# Side-chain replacements in a minibinder against an ESAT-6-like protein

The target is an ESAT-6-like protein from Micromonospora.

Target sequence: MPLGNEVDEQTIRNTISAMNQTDAQCDAAQRAVDNTSSFLDTQWRGEAKTAFTTSIQQWLEGLSKVKQGLLDLNTAMTTHYQTSAQVEQDNALSASWT

Starting binder: MSKKELKALVKKKAKALEKFAKEQLLNIKKSKAKLEEKAKDDPKILKVITKLFNKPAKLMKETIKIAKEVSS

Structure prediction before any mutation:
Amino acid sequence: MPLGNEVDEQTIRNTISAMNQTDAQCDAAQRAVDNTSSFLDTQWRGEAKTAFTTSIQQWLEGLSKVKQGLLDLNTAMTTHYQTSAQVEQDNALSASWT
Amino acid sequence: MSKKELKALVKKKAKALEKFAKEQLLNIKKSKAKLEEKAKDDPKILKVITKLFNKPAKLMKETIKIAKEVSS
Repeated sequence: MPLGNEVDEQTIRNTISAMNQTDAQCDAAQRAVDNTSSFLDTQWRGEAKTAFTTSIQQWLEGLSKVKQGLLDLNTAMTTHYQTSAQVEQDNALSASWT
Repeated sequence: MSKKELKALVKKKAKALEKFAKEQLLNIKKSKAKLEEKAKDDPKILKVITKLFNKPAKLMKETIKIAKEVSS
């Protein structure tokens, strides 16, 4: 994948899209967990239910770390892009003021 | 912060995202296998467990791919 200002902008857009997709799929997964928990309350008891609950809690915690990582990356990429755009804008304004 | 320092920060955050997604993918695989074994005698529950973890696993693989592209 080529690197440069146009590639950095498309990479930022792709990352934002991936973060939005991750958030939407996290919401869908949480709904699936709620439905599964309600169903399992009538089907599983004891150790099996405890193993499920523990696994889901660990899964949600790990997913939260992934969502935070996406946000941190998006913030860093946006700052980098804004810094580069500001330098280019300042240079253009200087050149146009003759 | 300099433009060079910002580019390095982007790579650092992309590598962190890759690490988190890989760890989560591993956790998904372990949890899925454990719960599928506990549900093996109940096909209805087994189907629910498999569906619960398959799509999140695919999402983590896609996230890893994006993180690698950004950090390359």

Every structure and binding outcome here comes from computational prediction, not from measurement.

## The surface around target Trp44 and Phe52

Relative to the starting design, L52G is predicted to disfavor complex formation. Binder Leu52, in helix 2, rests against target Phe52 and Ile56, whereas glycine only grazes target Val33 and Thr36. Removing the side chain probably leaves a hydrophobic surface uncovered, and glycine may also loosen the helix. The starting design remains the current lead.

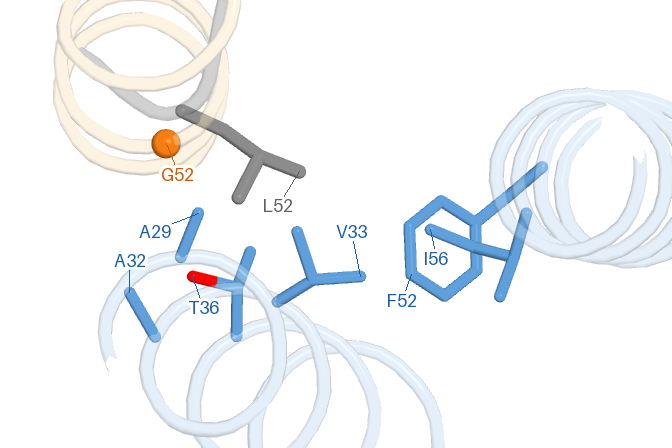
L52G is shown with the old side chain in gray, the new residue in orange and target residues, including Val33, Thr36, Phe52 and Ile56, in blue. Each close-up shows one of several predicted models, with close polar atoms joined by dashes; some don't hold up in repeat predictions, and the text doesn't count them.

The computed effect of K38R+I45A on binding is about neutral. Binder Lys38 lies against target Trp44 and Ala51, while arginine meets target Ala48 instead. Alanine at binder position 45 gives up nearly all of isoleucine's packing with target Phe39, Leu40, Gln43 and Trp44. The contacts do not explain why this costs so little, and neither replacement is kept.

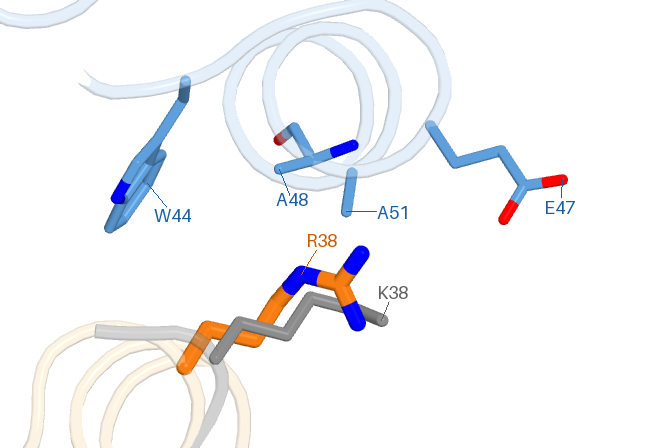
K38R is shown with target Trp44, Glu47, Ala48 and Ala51.

The next mutant modeled is A14S+L52F+L59F, and it appears to impair binding severely. Binder Ser14 still meets target Leu73, and binder Phe52 still meets target Phe52 and Ile56. Binder Phe59 keeps target Thr22 but trades Gln25 for Leu63. The rings may crowd the interface, or serine may suit its nonpolar neighbor poorly. The current lead stands.

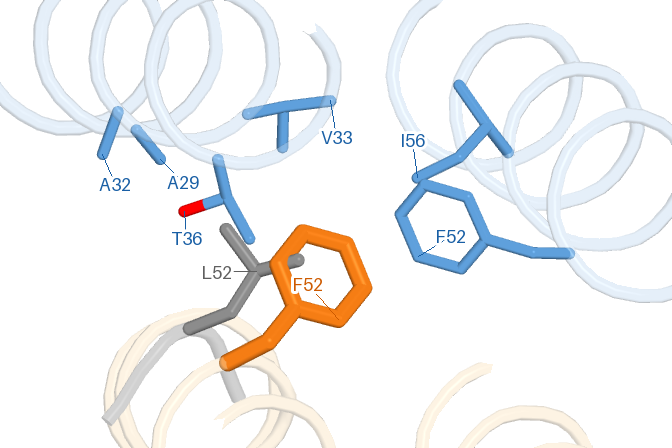
L52F is shown with target Val33, Thr36, Phe52 and Ile56.

Once V10L+L35F is introduced, the predicted interaction weakens. Binder Leu10 touches target Ala76 and Met77 as valine does, and binder Phe35 adds target Trp44 and Ser55 to leucine's partners, Ala51 and Phe52. However, binder Leu6, Leu9 and Lys13 all lose packing, suggesting that the added bulk shifts helix 1. The pair is dropped.

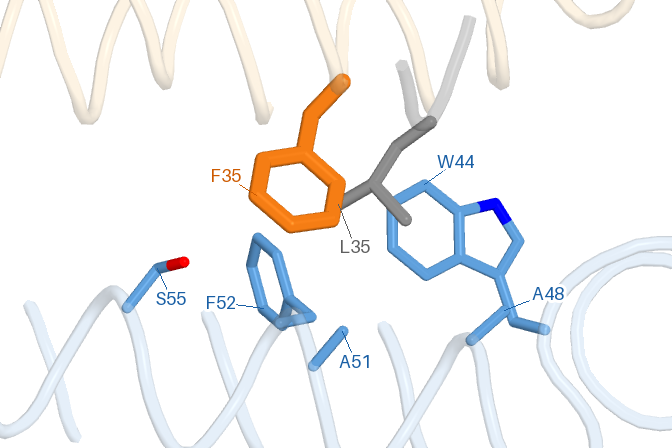
L35F is shown with target Trp44, Ala51, Phe52 and Ser55.

## The contact faces of both binder helices

Relative to the current lead, A14Y+F20L+K34R is predicted to disfavor complex formation strongly. Binder Ala14 touches target Leu73, and tyrosine extends to Thr15 and Met77 as well. Binder residue 20 moves from target Val66 to Lys65, and residue 34 loses its faint contact with target Ala51. Packing also recedes at the start of helix 1, possibly because tyrosine wedges it outward. Nothing is carried forward.

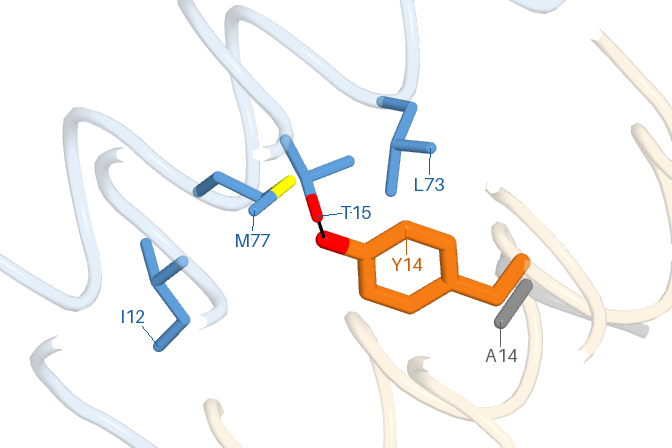
A14Y is shown with target Ile12, Thr15, Leu73 and Met77.

The effect of K3Q+L35S+L52Y on predicted binding is strongly negative. In the current lead, binder Lys3 meets target His80, while binder Leu35 and Leu52 flank target Phe52. The mutant cannot be placed reliably on the target, so its contacts are unknown. Hydroxyl groups may be unwelcome at these hydrophobic sites, and the mutant is discarded.

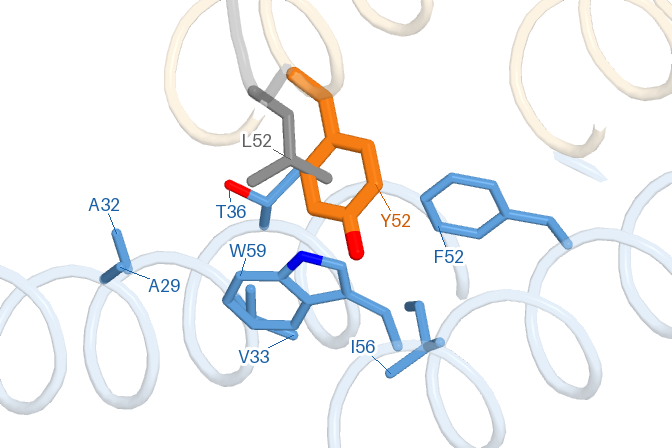
L52Y is shown with target Val33, Phe52, Ile56 and Trp59.

When F20D+L35F+K44N is modeled, binding appears essentially unaffected. Binder Asp20 exchanges ring packing on target Val66 for a salt bridge with target Lys65. Binder Phe35 again reaches target Trp44 and Ser55, and binder Asn44 loses lysine's contact with target Phe39. Gains and losses may cancel, and the current lead is unchanged.

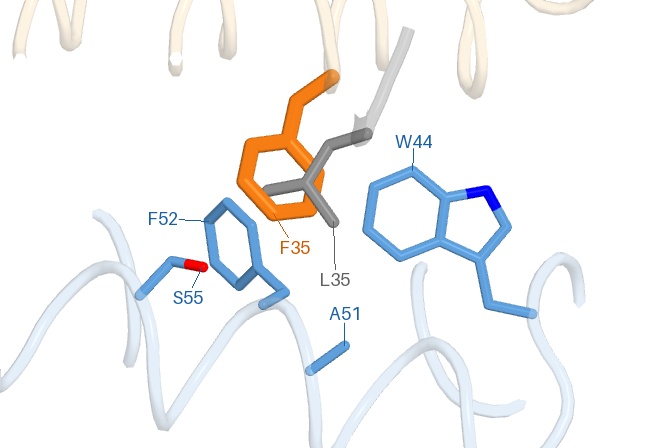
L35F is shown beside target Trp44, Ala51, Phe52 and Ser55.

Once K7Y+K44Y+L52F is introduced, the computed interaction weakens sharply. The binder's new tyrosines behave much like the lysines, with Tyr7 brushing target His80 and Tyr44 lying against target Phe39. Binder Phe52 keeps target Ile56 but leaves target Phe52 for Val33 and Thr36. That shift suggests an awkward fit for the ring, although it is not tested alone. The mutant is set aside.

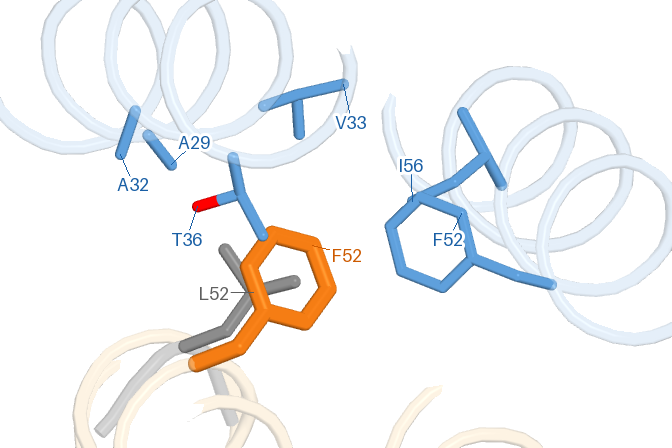
L52F is shown among target Val33, Thr36, Phe52 and Ile56.

## The center of the interface and its flanks

Relative to the current lead, N27L is predicted to favor complex formation. Binder Asn27 has no stable partner, whereas leucine lies against target Gln58 and Trp59. A nonpolar side chain probably helps bury the tryptophan, and leucine also suits a helix better than asparagine does. This single replacement accounts for the gain, and the mutant becomes the current lead.

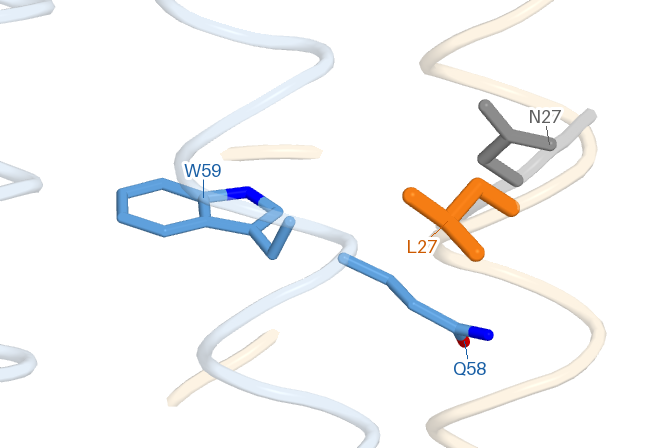
N27L is shown with target Gln58 and Trp59.

The predicted effect of V10I+S31W+L35Q on binding is strongly negative. Beforehand, binder Val10 meets target Ala76 and Met77, binder Ser31 skims target Ser55, and binder Leu35 covers target Trp44, Ala51 and Phe52. No dependable bound arrangement emerges for the mutant, which is dropped. A bulky tryptophan or a polar glutamine could be responsible.

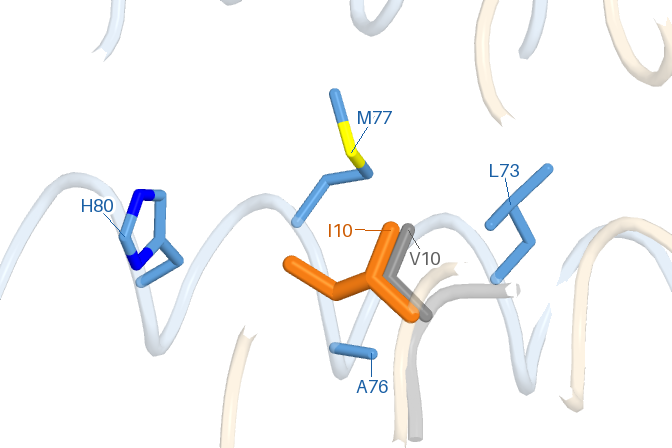
V10I is shown with target Leu73, Ala76, Met77 and His80.

Here L35F is modeled alone, and it appears to impair binding greatly. The ring keeps leucine's contacts with target Trp44, Ala51 and Phe52 and adds Ser55. However, binder Lys38 loses target Ala51, and binder Ala39 loses target Trp44. The ring may displace its neighbors, though the neutral F20D+L35F+K44N mutant loses these contacts too, so the cost seems to depend on context. Binder Leu35 stays.

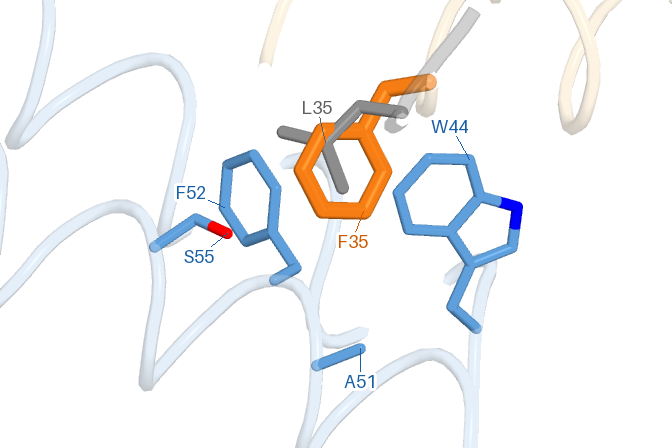
L35F is shown among target Trp44, Ala51, Phe52 and Ser55.

With L52F+F53L in place, the modeled interaction weakens markedly. Binder residue 52 gains target Ile56 and Trp59 while losing Thr36, and binder residue 53, previously unengaged, also reaches target Trp59. Farther away, binder Leu9 and Lys13 lose packing with target Ala76, Asp72 and Leu73. Central bulk may disturb the seating of helix 1, and the pair is not kept.

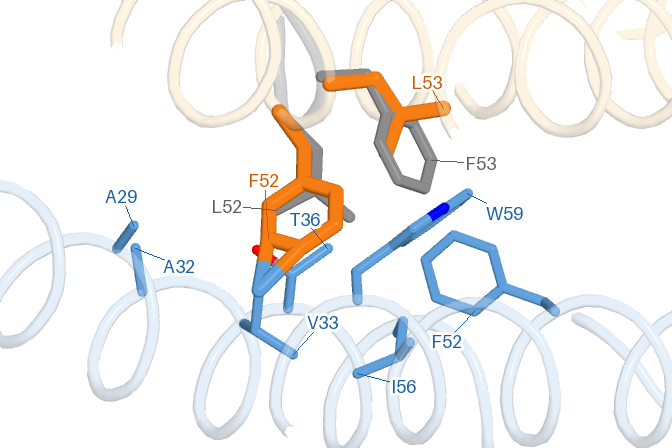
L52F+F53L is shown with target Val33, Phe52, Ile56 and Trp59.

Compared with the current lead, L27K+A39S is expected to disfavor complex formation strongly. Binder Lys27 holds neither target Gln58 nor Trp59, and binder Ser39 retains only a trace of alanine's contact with target Trp44. Both replacements put polar groups near aromatic surfaces. The result fits a hydrophobic role for binder Leu27, though serine may share the blame. The current lead stands.

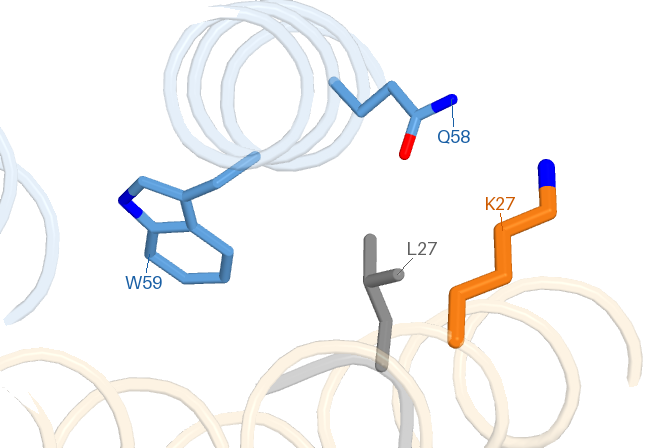
L27K is shown with target Gln58 and Trp59.

The effect of Q24N+E62R on computed binding is positive. Binder Asn24 keeps target Gly62 but loses glutamine's contact with target Val66 and its hydrogen bond to the target Trp59 backbone. Binder Arg62 hydrogen-bonds to target Gln25, which glutamate scarcely reaches. Arginine's length may explain the gain, but neither replacement is isolated. Both enter the current lead.

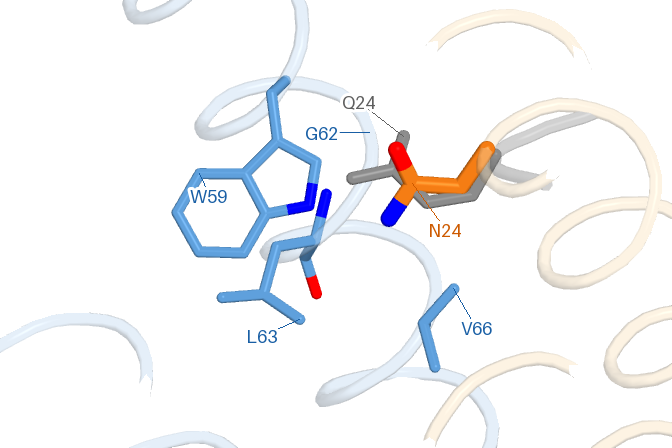
Q24N is shown with target Trp59, Gly62, Leu63 and Val66.

Modeling L35Q+K38W+R62H suggests that it impairs binding. Binder Gln35 keeps target Phe52 but loses Trp44 and Ala51. Binder Trp38 stays on target Ala51 without lysine's salt bridge to target Glu47, and binder His62 forfeits the hydrogen bond to target Gln25. Both nonpolar and polar losses could contribute, and the mutant is not retained.

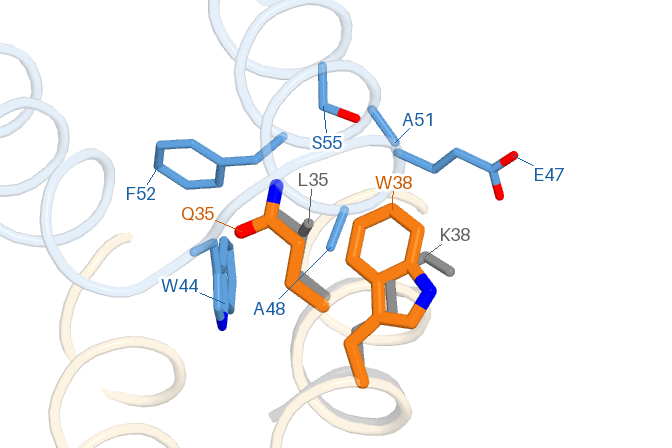
L35Q+K38W is shown with target Trp44, Glu47, Ala51 and Phe52.

## Along the target helix from Ser55 to Ser84

Once L9D is introduced, the predicted interaction persists almost unaltered. Binder Leu9 rests on target Ala76, which aspartate hardly touches, and the salt bridge from binder Lys13 to target Asp72 disappears. These contacts seem to contribute little. The current lead keeps leucine.

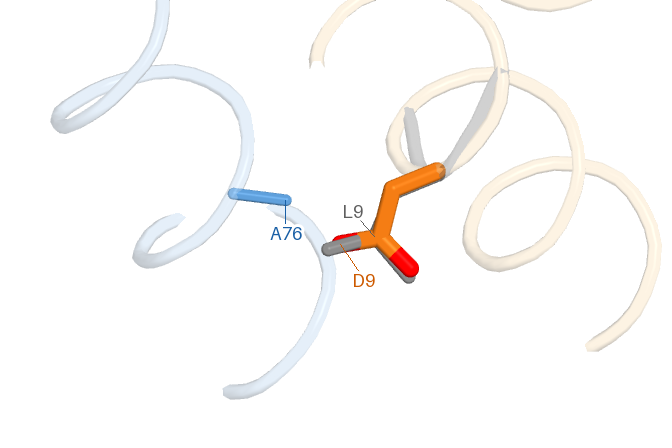
L9D is shown with target Ala76.

Relative to the current lead, L6Q+I28T+P56L is predicted to favor complex formation. Binder Gln6 keeps target His80 but releases Thr79 and Thr83. Binder Thr28 replaces isoleucine's packing on target Trp59 with a hydrogen bond. Binder Leu56 keeps proline's contact with that tryptophan and adds target Val33. Removing proline may also steady helix 2, although the contributions cannot be separated. All three join the current lead.

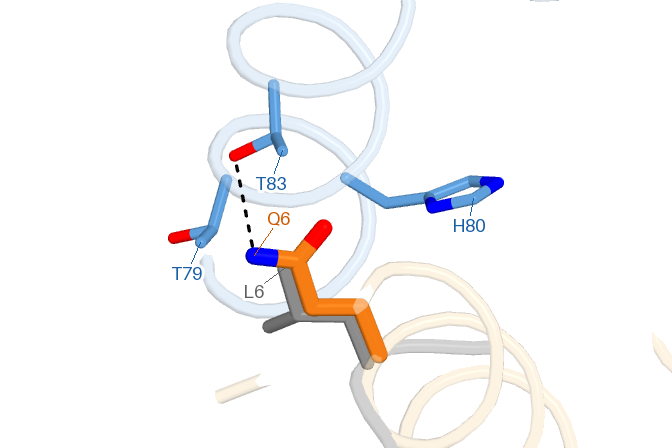
L6Q is shown with target Thr79, His80 and Thr83.

The modeled effect of K3L+F20D+I45V on binding is roughly neutral. Binder Leu3 extends from target His80 to Thr83 and Ser84, while binder Asp20 keeps target Lys65 but loses Val66. Binder Val45 preserves isoleucine's contacts with target Leu40, Gln43 and Trp44, so a smaller branched side chain seems sufficient there. None is adopted.

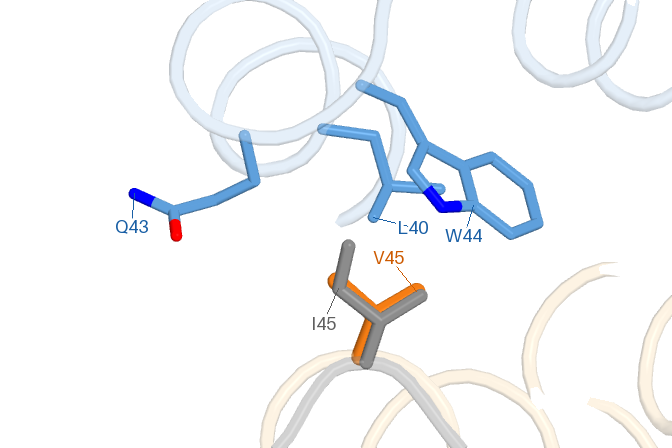
I45V is shown with target Leu40, Gln43 and Trp44.

In the model, F20G+K34E appears to leave binding much as it is. Glycine removes nearly all the packing of binder Phe20 on target Lys65 and Val66, and binder Glu34 lacks lysine's hydrogen bond to target Ser55. Neither interaction seems essential, and the current lead is retained.

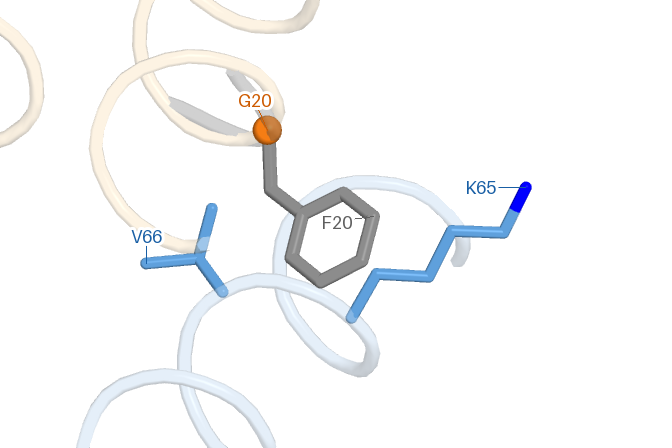
F20G is shown with target Lys65 and Val66.

## The whole interface

The best design carries L6Q+Q24N+N27L+I28T+P56L+E62R. Its interface is modeled with confidence, and its predicted binding is far better than that of the starting design.

Final binder: MSKKEQKALVKKKAKALEKFAKENLLLTKKSKAKLEEKAKDDPKILKVITKLFNKLAKLMKRTIKIAKEVSS

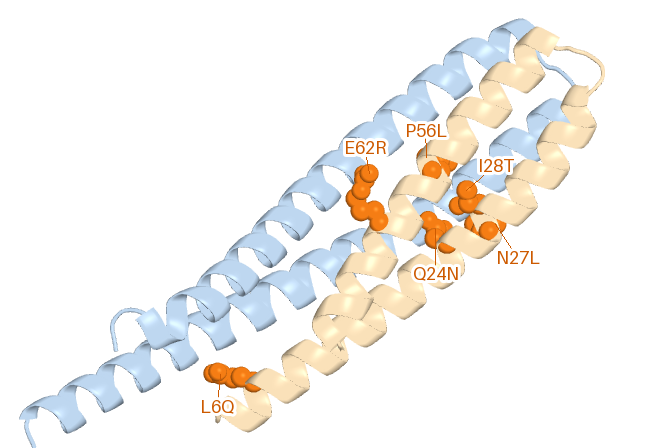
The whole final complex is shown with the target in pale blue, the binder in pale orange and the side chains that differ from the start as orange spheres.

The predictions favor a binder that surrounds target Trp59. Leucine at binder position 27 has the clearest support. Binder Thr28 and Leu56 add a hydrogen bond and nonpolar cover, and binder Asn24 hydrogen-bonds to the tryptophan's backbone in the final model, but these residues are supported only in combinations. The same holds for binder Gln6 and Arg62, and the arginine's bond to target Gln25 is not among the final contacts.

Around target Phe52, the predictions favor leucine at binder positions 35 and 52. Glycine at 52 is unfavorable, as is every mutant with an aromatic residue there or a polar residue at 35, and phenylalanine at 35 never yields a gain. Near target Leu73 and Met77, the small nonpolar binder residues Val10 and Ala14 seem worth preserving, although they are replaced only in combinations.

Binder positions 9, 20 and 45 are more permissive, accepting aspartate, aspartate or glycine, and smaller aliphatic side chains, respectively. Overall, the predictions favor medium-sized aliphatic side chains against the target's aromatic residues, with polar groups where they find a partner. They disfavor added aromatic bulk at sites that are already filled, even when it creates new local contacts.